Minibinder variants against a Roadblock/LAMTOR2 domain

The target is a bacterial Roadblock/LAMTOR2 domain-containing protein.

Target sequence: MNDRVDRILQEFASRSLEIEGAFLVSSQGQPITVAMGMEYNSALILAGTMLRLAQIVREEYAWQEIEQVSIRSQEGYVILFRCSKEVFLLVKTARVPWGFLDRDIHRTVKTLQSELQTTDIPRLTAEDSSQLTLLWEDRQIAASERAKTKFKLDGDFIARAQQELAQYIGPIASIVCKRVLAEKPNIDPSEFIEALAKHIPQQKQALNFQRHFLF

Starting binder sequence: SRERIRREIEFHLELLAEMQKGEFTAEEAMRIIDRLAEKYGLPELAEKYRALQRRYQRFFGGFDARRR

Backbone model:
């Protein structure tokens, strides 16, 4: 059972170098898995802070089950996601457009929710988590180097923008992207996204497209 | 009370700011937590973090390169 949760986190981490750290924590702040990609004092403070903020909102504003708490900073995101009544996923990320992370994070949360409904809360041991921790440490070095690079319009950004645009206008998205780049070869990422959004006929959909690429 | 909640929020926001200044030892982290708990009059938070820190040390202290 621990192995399935550890594999879910390993797959999550392997999909994106922008994921700098992740772990499961109880509603009381106790770690359920090793805090991959984070020093343990940082994991403790992040988990304690995020969980307390969720509890304050619940206590003071009568909100029911808080599903998510997010902090966005110049260094990236810290996000707490509810997986069950007693288990949360805490994620720390680099500063990238939210849409680059959104689907992978939500897919992982849904998988964890399903896994935790059918099993007891996983118990962490050093032996069970060692391979996941080693993999994460190697990826943390790569993610740190990437985070030092200023965000810019590159082939990966263009490919992601084209893929997302295709969700709204279909396969002509590639033609539109080429045309926009040909018209303004030095276009920056925000201008590129705005130009692409003009090719989405429905205004609500154009705004949703742009929101996917907000930092 | 609202005033206590405001102090708890400010405690945690300041704790996050301290954390972003760099890495620190378990002793340094606890000193920062103790200082902020005194500043905001929230001694129960310092005790909660102290108990949790021992659990995090056990979990992460079990991870070691020698286990590879």

All structures and outcomes here are computed predictions, not laboratory measurements.

Do the mutations E8D and A29T make the binder bind the target better? Yes, predicted binding goes up, and this variant becomes the incumbent, the design that receives further mutations. The shorter D8 keeps the salt bridge to target R52 and adds packing against R52 and I56. Binder T29 rests on target N41, as alanine did. This comparison alone cannot divide the credit.

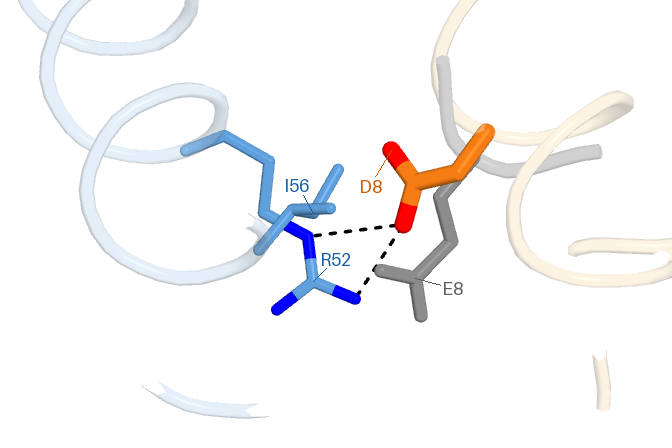
E8D beside target R52 and I56, with the old side chain gray, the new one orange and target residues blue. Throughout, dashed lines are the polar contacts of just the one model drawn; the discussion ignores those that don't recur across predictions.

Would Y49M with F63W help or hurt the interaction? Hurt badly, according to the prediction. In the incumbent, Y49 lies against target L44, I45 and G48, and binder F63 touches target V34. The variant cannot be placed reliably, so either the lost tyrosine ring or the bulkier tryptophan could be responsible.

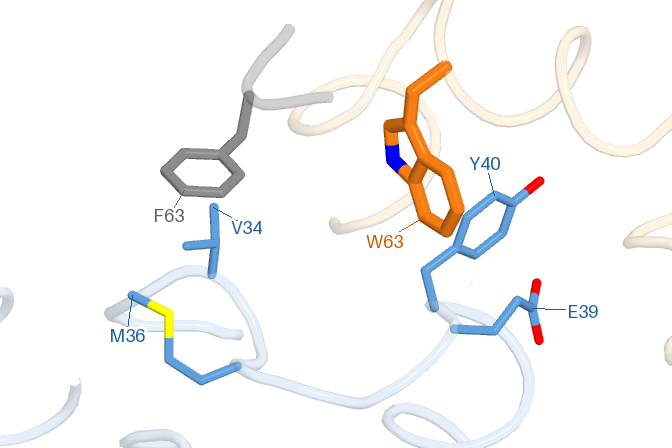
F63W laid onto the incumbent's pose, near target V34, M36, E39 and Y40.

How would binding shift if the binder took on L15M and T25S? It is predicted to weaken sharply. Binder L15 packs against target I45, while binder T25 only grazes target N41. Losing the branched leucine seems the likelier cause, but no dependable structure emerges and neither mutation is tested alone.

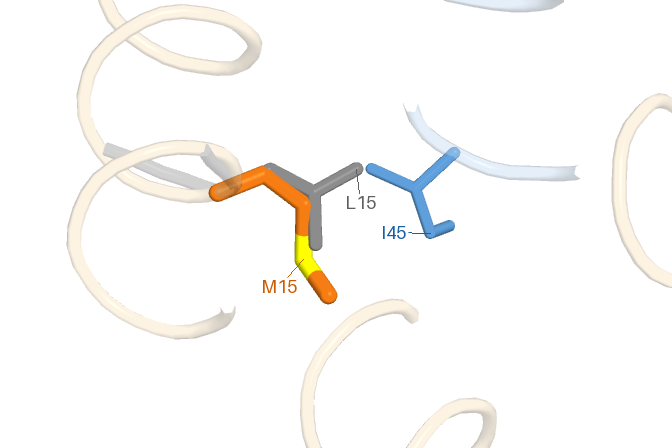
L15M laid onto the incumbent's pose, beside target I45.

Do I5V and L15P improve binding? No, modelled binding is far worse. Binder I5 normally meets target I56 and E60, and valine has less reach. Proline at binder position 15 probably disturbs the first helix where it meets target I45, though the variant's placement is too uncertain to confirm either idea.

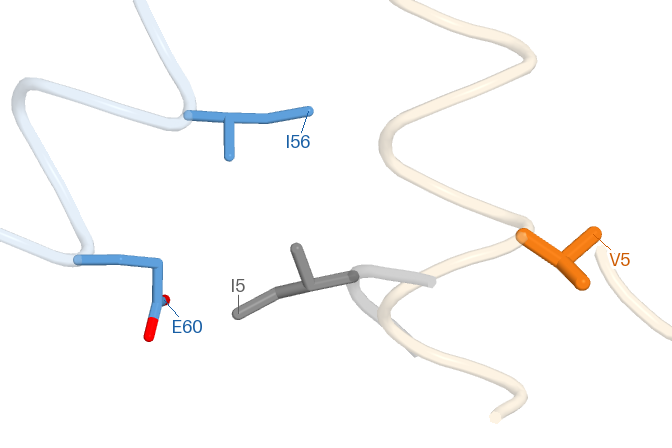
I5V laid onto the incumbent's pose, near target I56 and E60.

Would L13A help or hurt? Neither, really: predicted binding stays about the same, and the incumbent stands. Neither leucine nor alanine makes a lasting target contact from this spot in the binder's first helix, which may explain the indifference.

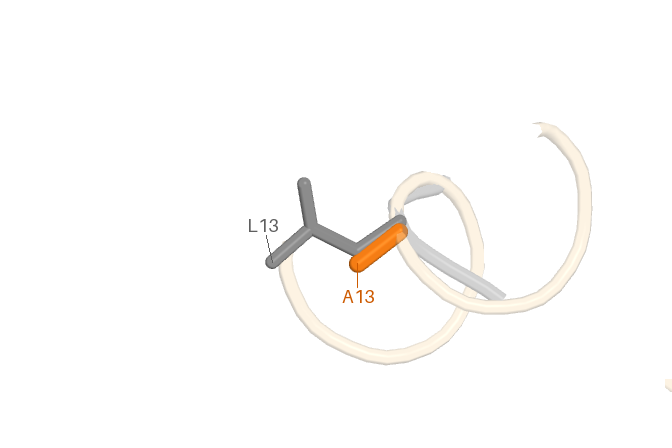
L13A with the old binder laid onto the new pose and no target residue close enough to draw.

How would binding respond to L15Y and F63Y? It is expected to weaken greatly. A large ring replaces the leucine against target I45, and a hydroxyl is added to the ring against target V34. Either might fit its hydrophobic partner poorly, but there is no trustworthy bound structure to check.

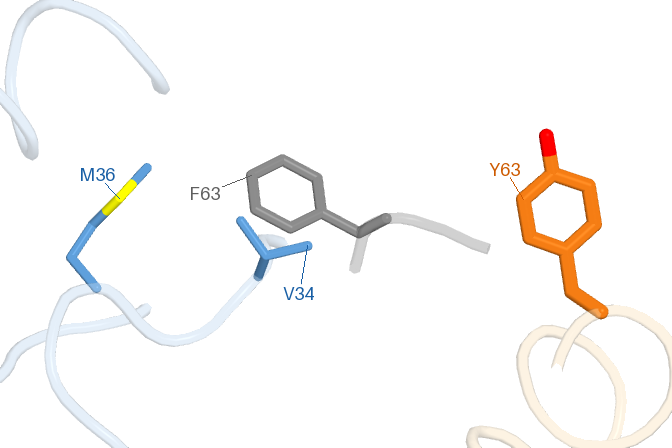
F63Y laid onto the incumbent's pose, near target V34 and M36.

Do M19L and Y56M make the binder bind better? No, computed binding falls steeply, leaving no clear bound arrangement. The incumbent's M19 touches target I45. Its Y56 nestles among target F23, P31, A43 and L44 and hydrogen-bonds to the backbone of target G29. Methionine offers neither ring nor hydroxyl, a plausible cost, although M19L may contribute too.

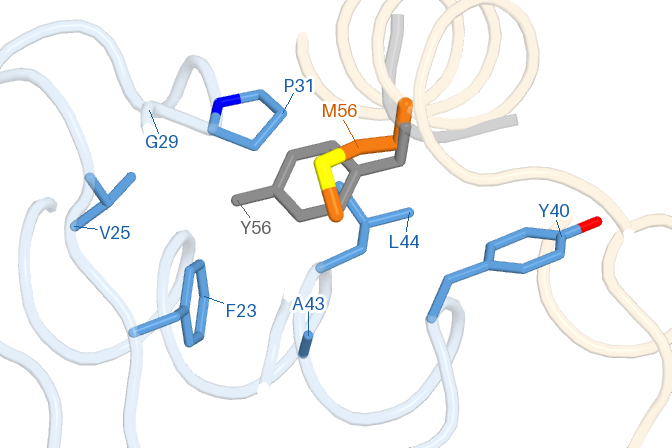
Y56M laid onto the incumbent's pose, among target F23, V25, G29, P31, Y40, A43 and L44.

Would M19A help or hurt the interaction? Help, by a large predicted margin, making this the new incumbent. Alanine still touches target I45, and binder I9, L16 and Q20 gain contacts with target L53, I71 and E75, respectively. Some contacts go, including binder F24's backbone hydrogen bond to target N41. The smaller side chain may let the first helix settle more fully against the target.

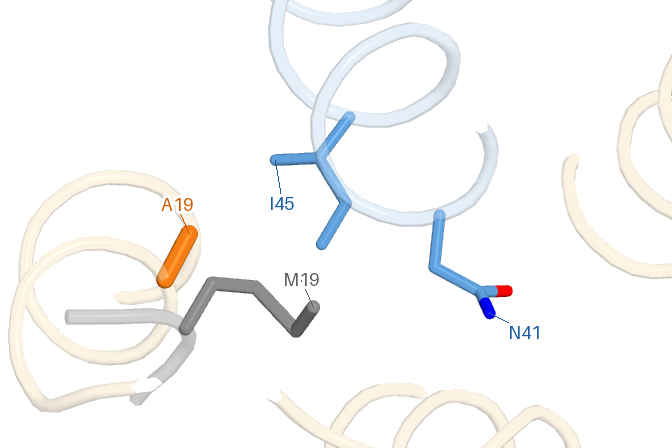
M19A beside target N41 and I45.

How would binding shift with Q57F? It would likely weaken a great deal, the prediction says. Binder Q57 both packs against and hydrogen-bonds to target Y40. Phenylalanine cannot make that bond and may crowd the site, though the variant yields no reliable complex to inspect.

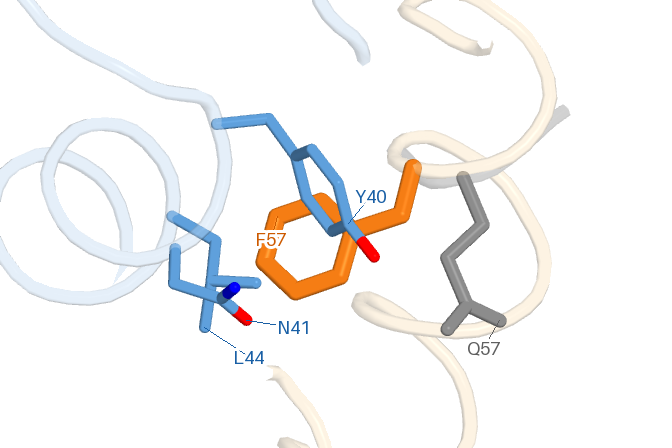
Q57F laid onto the incumbent's pose, near target Y40, N41 and L44.

Does F60Y improve binding? Yes, predicted binding rises, and the mutation is carried forward. The ring stays against target V34 and Y40, exchanges target P31 for A126, and gains a hydrogen bond to the backbone of target A35. Neighboring binder F59 adds contacts with target V34, L124 and T125. The hydroxyl plausibly anchors this end of the third helix while preserving aromatic packing.

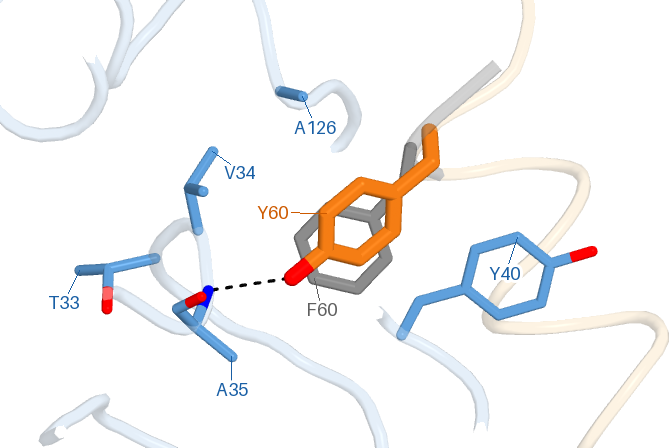
F60Y with the old binder laid onto the new pose, near target T33, V34, A35, Y40 and A126.

Would Y60W help or hurt? Hurt, in the prediction, so tyrosine stays. Tryptophan lies against target P31, V34, A35 and Y40 but lacks the hydrogen bond to A35. Binder F59 also loses its packing with target T125 and A126 and its backbone bond to A126. A larger ring apparently cannot make up for these losses.

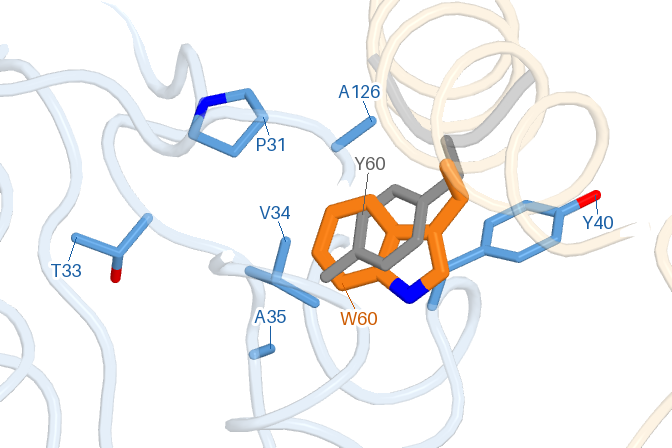
Y60W among target P31, T33, V34, A35, Y40 and A126.

How would binding shift if the binder took on T29A? It is predicted to weaken, so threonine remains. Binder T29 packs against target N41 and I45, which alanine only brushes. The binder shifts, gaining some first-helix contacts but losing others, including that of its Y49 with target L44. This reversal suggests that threonine's extra bulk helps seat the incumbent.

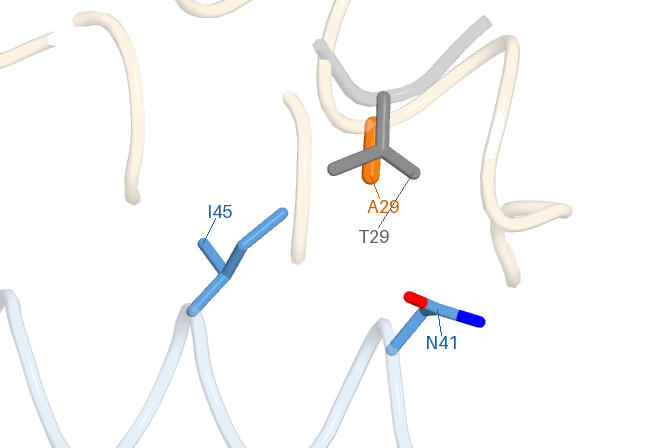
T29A beside target N41 and I45.

Do F24Y and Y56I make the binder bind better? No, modelled binding is much worse. Binder Y24 forms a backbone hydrogen bond to target N41, which phenylalanine only skimmed. Binder I56 retains target P31, Y40 and L44 but loses A43 and the hydrogen bond to G29. The bond from binder Q53 to target N41 also disappears. Removing Y56 is the likelier cause, though it is not isolated.

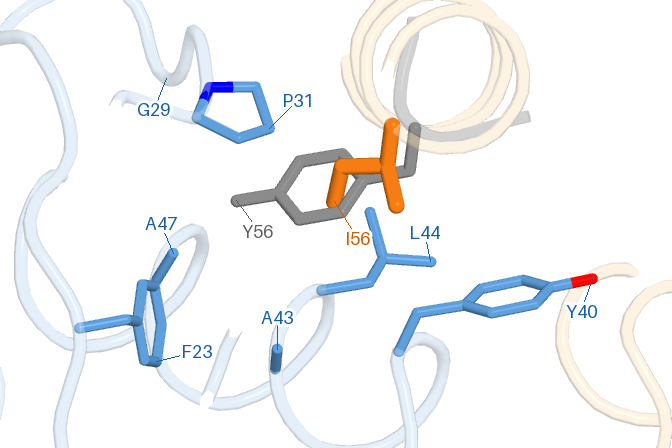
Y56I among target F23, G29, P31, Y40, A43, L44 and A47.

Would L16K help or hurt the interaction? Hurt, with a large predicted loss. Binder L16 rests against target I71, and lysine would bring a charge to that hydrophobic contact. The cost of burying it is a reasonable guess, since the variant has no convincing placement.

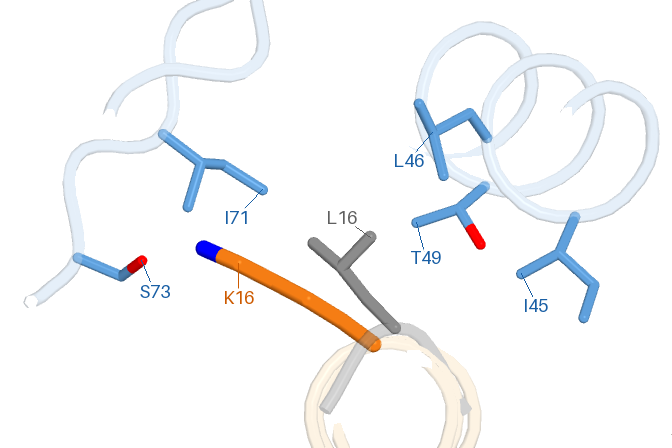
L16K laid onto the incumbent's pose, near target I45, L46, T49, I71 and S73.

How would binding change with Y60Q? It is expected to drop sharply. Glutamine keeps only target Y40, giving up V34, A126 and the hydrogen bond to A35. The binder moves, and its first helix loses contact with target L53, I71 and E75. A polar group without the ring seems insufficient here.

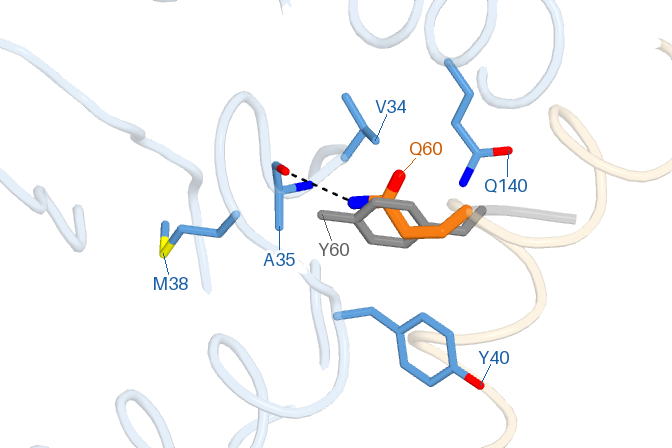
Y60Q with the old binder laid onto the new pose, near target V34, A35, M38, Y40 and Q140.

Does L52K improve binding? No, computed binding is far weaker. Leucine touches target G29 and L44, whereas lysine keeps only L44. Binder R55 ends up near the similarly charged target R123, and binder F59 loses its backbone bond to target A126. Poorer packing and charge repulsion may both contribute.

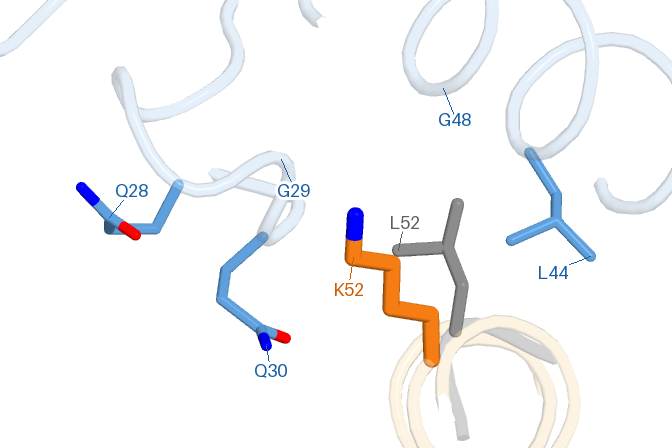
L52K near target Q28, G29, Q30, L44 and G48.

The best design overall carries E8D, M19A, A29T and F60Y. It is predicted to bind far better than the starting binder, and its interface is modelled with confidence.

Final binder sequence: SRERIRRDIEFHLELLAEAQKGEFTAEETMRIIDRLAEKYGLPELAEKYRALQRRYQRFYGGFDARRR

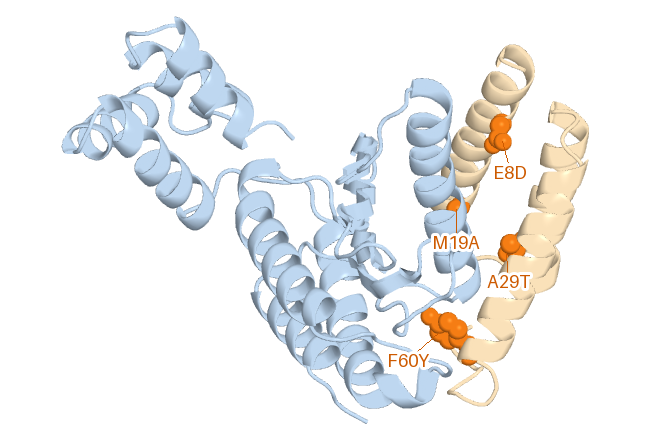
The whole final complex, with the target pale blue, the binder pale orange and side chains that differ from the start as orange spheres.

What does this target want from a binder? Along the binder's first helix, the predictions favor a small alanine at 19 and leucines at 15 and 16, facing target I45 and I71. An acidic residue at binder position 8 pairs with target R52, although aspartate's advantage is never tested alone. In the second helix, threonine at 29 is preferred to alanine against target N41 and I45.

On the binder's third helix, the predictions favor hydrophobic packing combined with hydrogen bonds: leucine at 52 against target L44, glutamine at 57 bonding to target Y40, and tyrosine at 60 reaching the backbone of target A35. Binder Y49, Y56 and F59 supply further aromatic packing, though the evidence for the tyrosines comes from paired mutations, and for F59 from contacts alone.

The predictions argue against lysine at binder positions 16 and 52, phenylalanine at 57, and tryptophan or especially glutamine at 60. Replacing binder L15, Y49, Y56 or F63 also looks risky, since every paired variant that does so is predicted to bind far worse.